# Fitting a helical minibinder to a transglutaminase-like domain

How can a small protein cover a surface that mixes oily and charged groups? Burying nonpolar side chains is generally favorable, but taking water away from a charge has a cost. This site on a transglutaminase-like domain-containing protein from Mucorineae presents both, on several helices and an N-terminal loop.

Target sequence: MEVIPLQRLYDEAEAEESGSLEDSLVRRLLHWFKNDFFVWVNNAPCDYCSNTQTQSIGLGTPNAEDLKYGAHTIELYQCTTCRQVTRFPRYNDPGKLLETRRGRCGEWANCFALCCRAIGADARIVYDTTDHVWTEVYSEYEQRWIHCDSCEEA

Starting binder, 63 residues: QSRLERLRRRVNRVLFKAMFPTALKRYGLDYSEEEADRVFDRYTGDEELSREALDAVVREAFQ

The predicted pose of the binder on its target:
Amino acid sequence: MEVIPLQRLYDEAEAEESGSLEDSLVRRLLHWFKNDFFVWVNNAPCDYCSNTQTQSIGLGTPNAEDLKYGAHTIELYQCTTCRQVTRFPRYNDPGKLLETRRGRCGEWANCFALCCRAIGADARIVYDTTDHVWTEVYSEYEQRWIHCDSCEEA
Amino acid sequence: QSRLERLRRRVNRVLFKAMFPTALKRYGLDYSEEEADRVFDRYTGDEELSREALDAVVREAFQ
Repeated sequence: MEVIPLQRLYDEAEAEESGSLEDSLVRRLLHWFKNDFFVWVNNAPCDYCSNTQTQSIGLGTPNAEDLKYGAHTIELYQCTTCRQVTRFPRYNDPGKLLETRRGRCGEWANCFALCCRAIGADARIVYDTTDHVWTEVYSEYEQRWIHCDSCEEA
Repeated sequence: QSRLERLRRRVNRVLFKAMFPTALKRYGLDYSEEEADRVFDRYTGDEELSREALDAVVREAFQ
């Protein structure tokens, strides 16, 4: 039920005995987010029978709810077994992403940045020219932006 | 300790505000931002964010 297991992460961060509890907490948050919280999705599993073997059949039309949460792209996947079509809205609202807890690098970076800001870190979302997206967190201790990326380990 | 408790309250407040419109939509309720702020003002920073806690706060606010 708890979104961020703050007690555990805080205790782990203190146990590191690094020069910066703030940086340690961000590292613990990152590890938790990558391994326990967020699920990487290439093809959306079927909503009707849970089969993970689905095929992209293009894009759907955003409805009002999709647009409310910033999903201007709706991917469509057809189940290879039951043939039903499942929608995968590409949400851009971090609060919605705390609920759905899945996506690719854009959703990951957006949701992780919110979690960082919740613990008081200065986070930003970075887009590069190769369509890769990640989060950076400013470290006062190191006086630089720290790279936080999950796309390579998804 | 006191530092952790202050952090917990901040985290709960930030995440609650971010999730509130989404959670209310799931229950078939559509609250304005002002209504969401009123519900949040009743939510203590001591409680972990949960579906049951949110449901209870919403029911109390709109009795």

Every structure here, and every gain, loss or tie, is computed rather than measured. Each variant is made from and compared with the template, the best design so far. Target residues are marked as such; all others are the binder's.

## K25H

If we swap in K25H, does the binder hold the target any differently?

Prediction: Yes, it holds on better. On helix 1, K25 only grazes target E65 and Y69, whereas histidine settles against target E65, perhaps because a compact ring is easier to seat than a flexible chain. Elsewhere, M19 packing and an L49 backbone hydrogen bond both engage target V3, while R3 stops packing against target Y10. K25H enters the template.

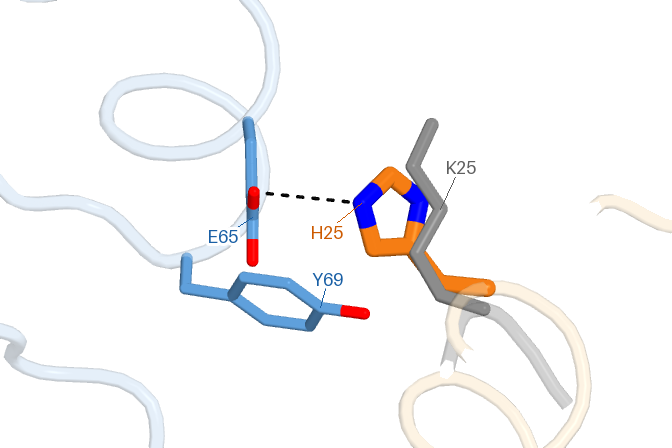
K25H beside target E65 and Y69, with the old side chain gray, the new one orange and target residues blue. These views use one predicted model apiece and draw its polar contacts as dashes; the description keeps to bonds found in a majority of the models.

## R8E

Does the R8E variant show enhanced affinity over the template?

Prediction: No, diminished. Either helix 1 side chain rests against target L6, but only arginine forms a salt bridge with target E2. Replacing that attraction with a like charge probably explains the decline. The L49 backbone bond is among the other contacts lost, and R8 stays.

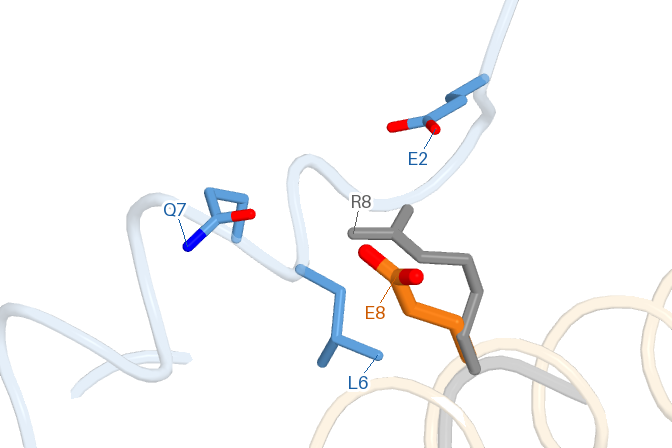
R8E with target E2, L6 and Q7.

## R10K

Which direction does affinity move with R10K?

Prediction: Nowhere; it stays about level. R10, on helix 1, hydrogen-bonds to the backbone of target R117 and A118 and lies against target G120. Lysine merely brushes them, suggesting that these contacts bring little net benefit. The template keeps R10.

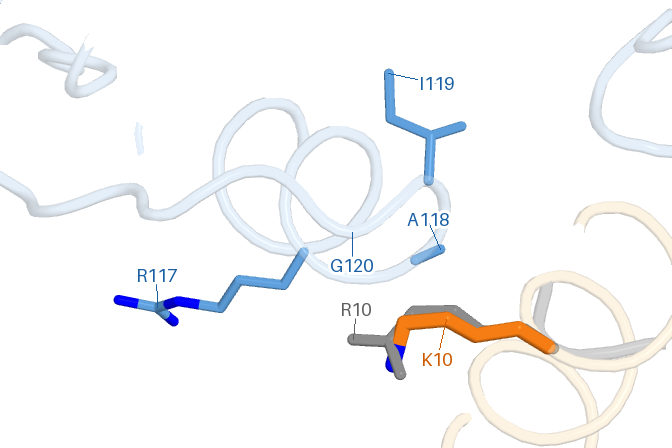
R10K with target R117, A118, I119 and G120.

## T22V

Does swapping in T22V change the binder's hold?

Prediction: Yes, it tightens. Valine replaces threonine's hydroxyl with a methyl on helix 1. It keeps target Y69 and K96, gives up packing and a hydrogen bond with target E99, and reaches target G95. H25 also gains target K68 and Y69, though A18 loses target L114. Nonpolar packing seems worth more here than the hydrogen bond, and T22V is carried forward.

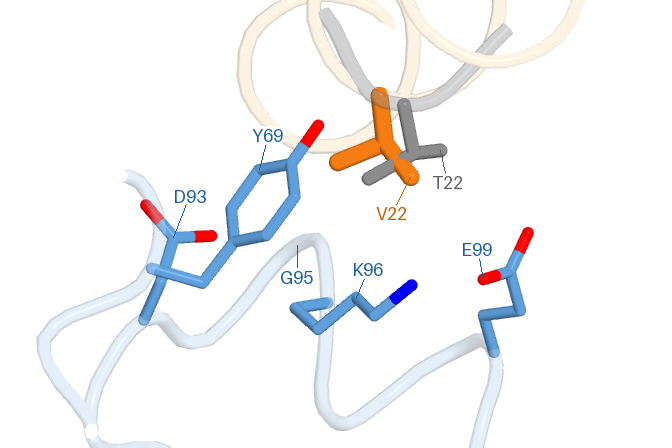
T22V among target Y69, D93, G95, K96 and E99.

## H25R

Is affinity enhanced in the H25R variant?

Prediction: No, comparable. Arginine preserves this helix 1 position's packing against target K68 and Y69 but not target E65. Its long chain may substitute adequately for the ring. H25 remains.

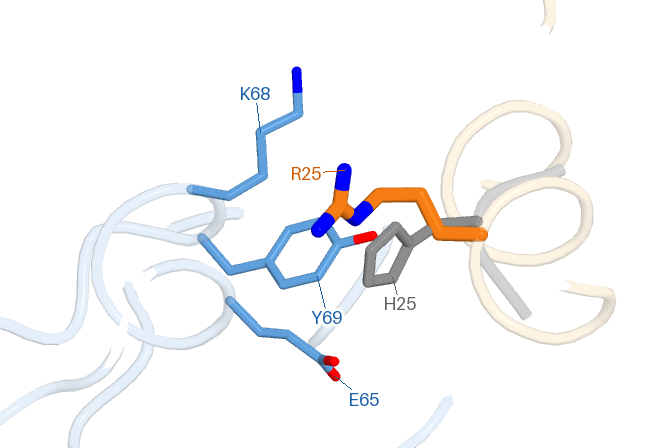
H25R with target E65, K68 and Y69.

## L4F and L7F

Which way does affinity move with L4F and L7F together?

Prediction: Upward. Both helix 1 positions keep their contacts with target L6 and Y10, and position 7 retains target I119. F4 adds target Q7, while F7 adds target L25. The larger rings plausibly cover this mostly nonpolar patch more fully, outweighing losses that include R3's salt bridge to target E22. Both edits join the template, their separate contributions unknown.

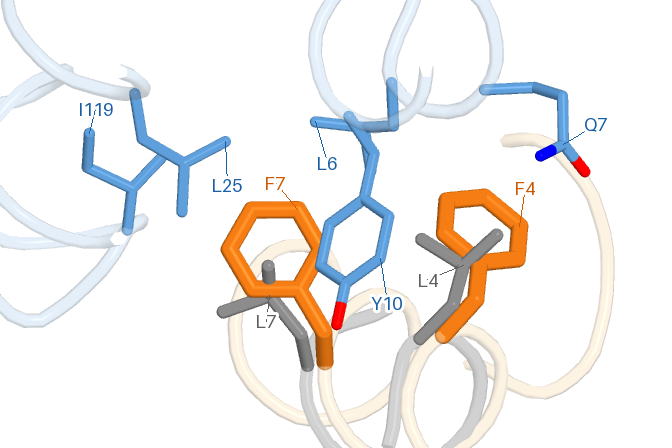
L4F and L7F with target L6, Q7, Y10, L25 and I119.

## Y27F

With Y27F in place, does the binder hold on any differently?

Prediction: Yes, its hold weakens. Neither ring at this helix 1 position touches the target consistently, and a new contact between L15 and target V3 does not explain the loss. The hydroxyl might support the binder's own fold. Y27 stays.

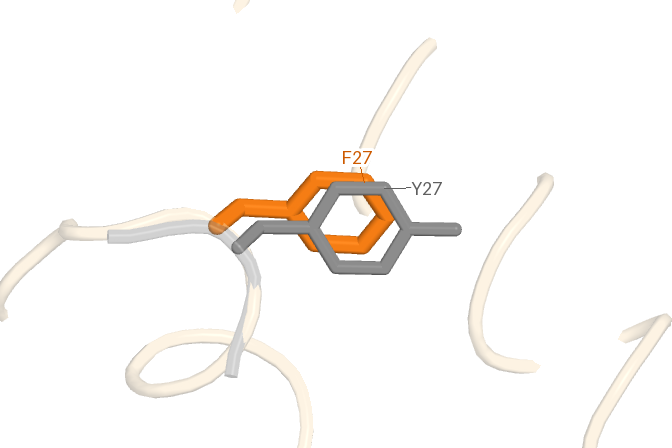
Y27F, with no target residue close enough to draw.

## V11A and E47A

Does the variant with V11A and E47A improve on the template's affinity?

Prediction: No, affinity falls. On helix 1, V11 touches target L6, A118 and I119, and alanine no longer reaches the last of these. Loop position 47 has no lasting target contact before or after. Lost packing is a plausible cause, though this pair alone cannot assign blame. Neither edit is kept.

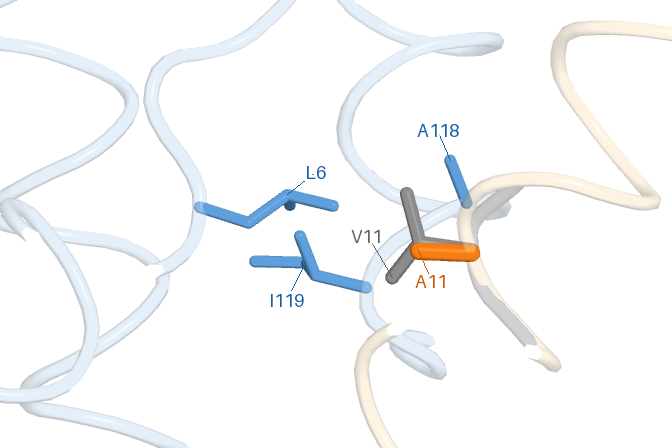
V11A with target L6, A118 and I119.

## A23S

Where does A23S take the affinity?

Prediction: Sharply downward. Neither alanine nor serine at this helix 1 position engages the target steadily, so the contacts leave the drop unexplained. Serine is more polar and less suited to helices, which could unsettle the fold. A23 is retained.

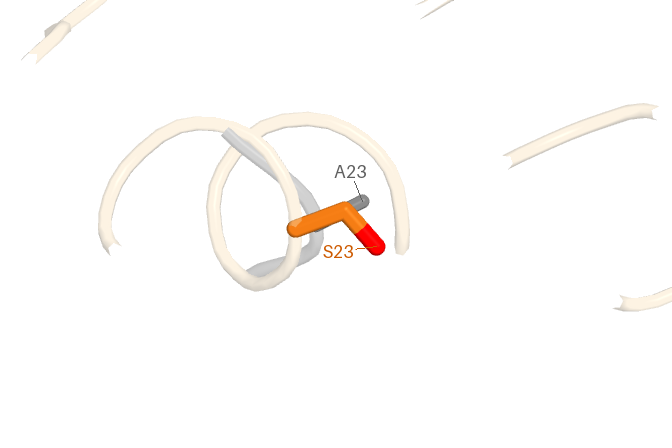
A23S, with no target residue within drawing range.

## V14Y

If V14Y goes in, is the grip on the target any different?

Prediction: Not really; much as before. Valine on helix 1 meets target A118, and tyrosine extends to target L114 and R117 as well. The extra contact may only offset the cost of accommodating a bulky ring. V14 stays.

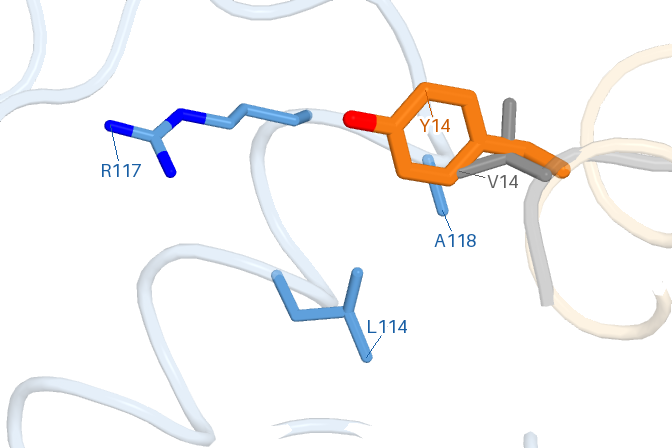
V14Y with target L114, R117 and A118.

## Y43R and R51F

Do Y43R and R51F together enhance affinity?

Prediction: No, it is greatly diminished. Loop position 43 has no stable target partner in either form. On helix 3, R51 skims target M1, V3 and E99; phenylalanine skims target M1, V3 and R101. L15 gains packing, but F7 loses target Y10 and V22 loses target G95, suggesting that helix 1 sits differently. Either edit could be responsible, and both are dropped.

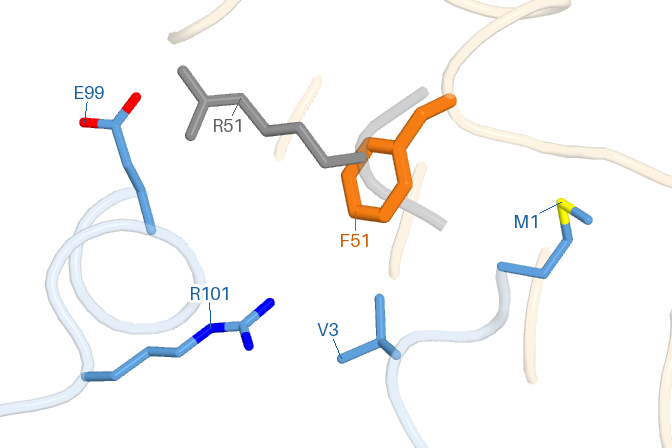
R51F with target M1, V3, E99 and R101.

## R51F

Which direction does affinity move with R51F alone?

Prediction: Steeply downward, so this edit needs no help from Y43R to do harm. Where arginine makes only glancing contact, the ring presses against target E2 and V3. L15 again gains packing while F7 and V22 suffer the same losses, and M19 parts from target V3. A new local contact may come at the expense of the wider fit. R51 remains.

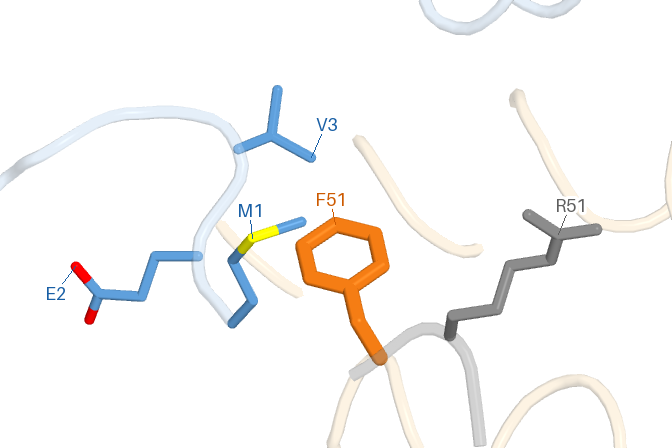
R51F with target M1, E2 and V3, the old binder overlaid on the new pose.

## V11A

Does V11A by itself alter the binder's hold?

Prediction: Yes, it loosens. Alanine again keeps target L6 and A118 but loses target I119. With the edit isolated, valine's branched side chain looks important for filling this nonpolar space. V11 stays.

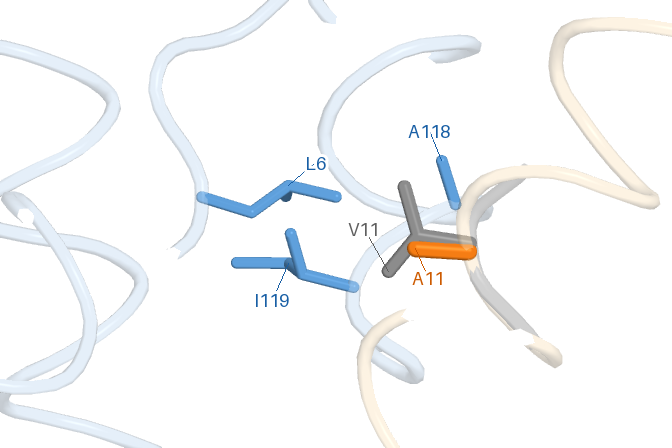
V11A beside target L6, A118 and I119.

## A53V

Does the A53V variant bind more tightly than the template?

Prediction: No, less tightly. This helix 3 position lacks a steady target contact with either residue. Elsewhere, H25 loses target E65, while S50 gains target M1 and L15 gains target V3. Added bulk may shift the helices, but the contacts give no direct explanation. A53 is kept.

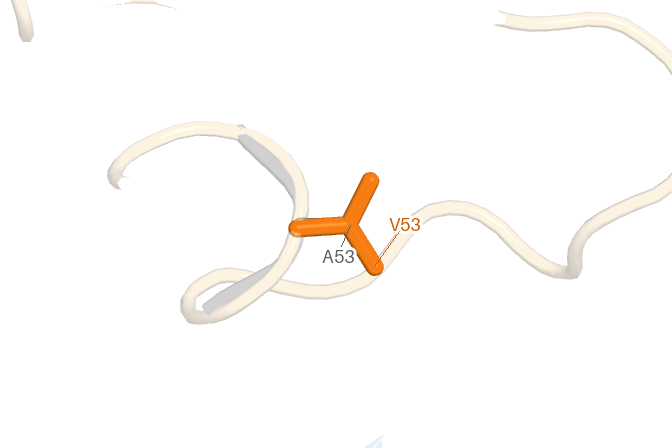
A53V, with no target residue near enough to show.

## V11A and V39I

How does affinity respond to V11A with V39I?

Prediction: It moves downward. Position 11 once more loses target I119, while position 39, on helix 2, makes no persistent target contact either way. V22 also leaves target G95, and E48 leaves target E2. V39I evidently fails to rescue V11A, and neither is adopted.

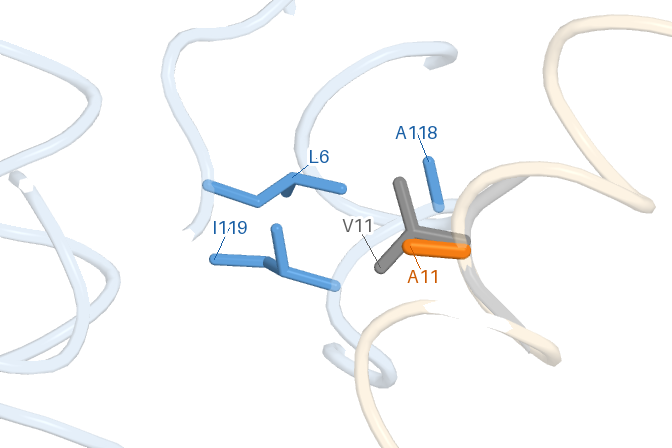
V11A near target L6, A118 and I119.

## N12M and E48K

If we swap in N12M and E48K, does the hold change?

Prediction: Yes, it becomes far weaker. Position 12, on helix 1, hardly meets target L6 with either side chain. In the loop, lysine keeps E48's packing against target E2 and removes a close pairing of negative charges. That ought to help, so the contacts do not account for the result, and neither edit can be singled out. Both are discarded.

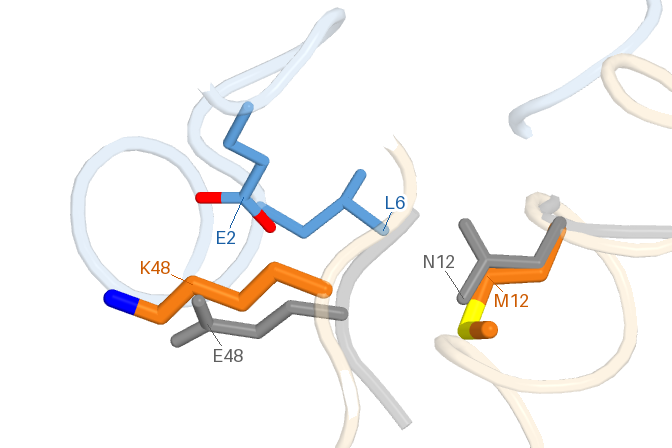
N12M and E48K with target E2 and L6.

## Q1M

Does the Q1M variant show enhanced affinity?

Prediction: No, diminished. In this comparison, neither residue at the binder's N-terminal tip has a steady target partner. L15 and E48 gain contacts, including a hydrogen bond from E48 to the backbone of target Q7, which leaves the decline unexplained. Q1 stays.

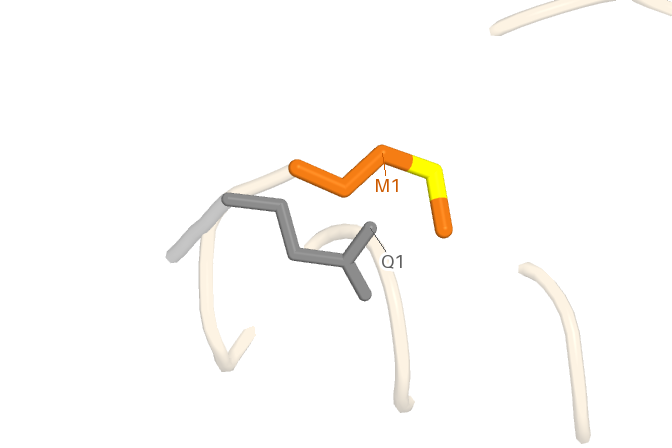
Q1M, with no target residue close enough to appear.

## H25R with F4 and F7 present

Which way does H25R move affinity now that the template carries both phenylalanines?

Prediction: Nowhere; it roughly stays put. Arginine again holds target K68 and Y69 and lets go of target E65. R51 gains packing and a hydrogen bond to the backbone at target E99, but also approaches the like charge of target R101. These changes may cancel, and H25 remains.

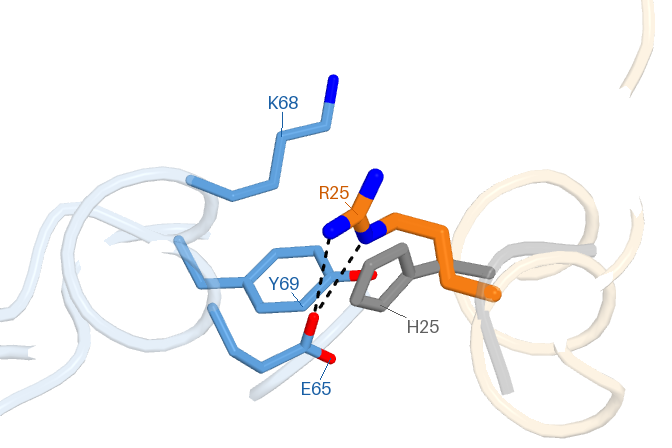
H25R beside target E65, K68 and Y69.

## What this target wants

The best design carries L4F, L7F, T22V and K25H. It is predicted to bind far better than the starting design, with a confidently modelled interface.

Final sequence: QSRFERFRRRVNRVLFKAMFPVALHRYGLDYSEEEADRVFDRYTGDEELSREALDAVVREAFQ

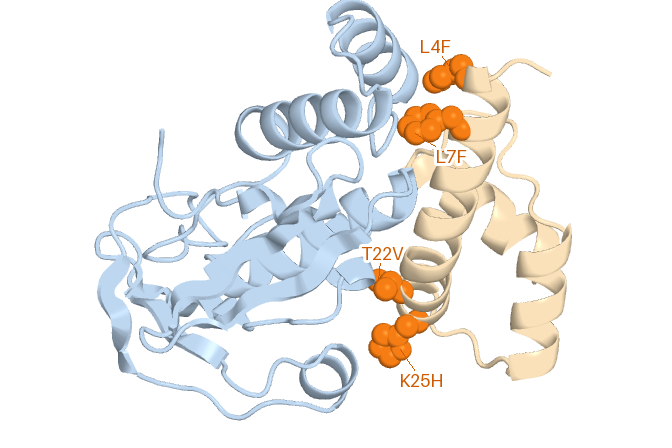
The final complex, with the target pale blue, the binder pale orange and side chains that differ from the start as orange spheres.

The predictions favor a long nonpolar face on helix 1. Phenylalanines at 4 and 7, tested as a pair, cover the patch around target L6 and Y10, while valine at 11 reaches target I119 where alanine falls short. V14, L15, A18 and M19 continue that face, with no benefit from tyrosine at 14. Near target Y69, valine is preferred to threonine at 22 and histidine to lysine at 25, where arginine does about as well as histidine.

Polar contacts border this face: R3 hydrogen-bonds to target Y10, R26 forms a salt bridge with target E99, and the L49 backbone pairs with that of target V3. Arginine is favored over glutamate at 8, although its salt bridge is absent from the final model.

The predictions argue strongly against R51F, A23S and the pair N12M and E48K. They also disfavor Y27F, A53V and Q1M, so a position without steady target contact is not automatically free to change. Extra contacts alone are a poor guide; the favored design refines the packing along helix 1 and leaves the supporting helices as they are.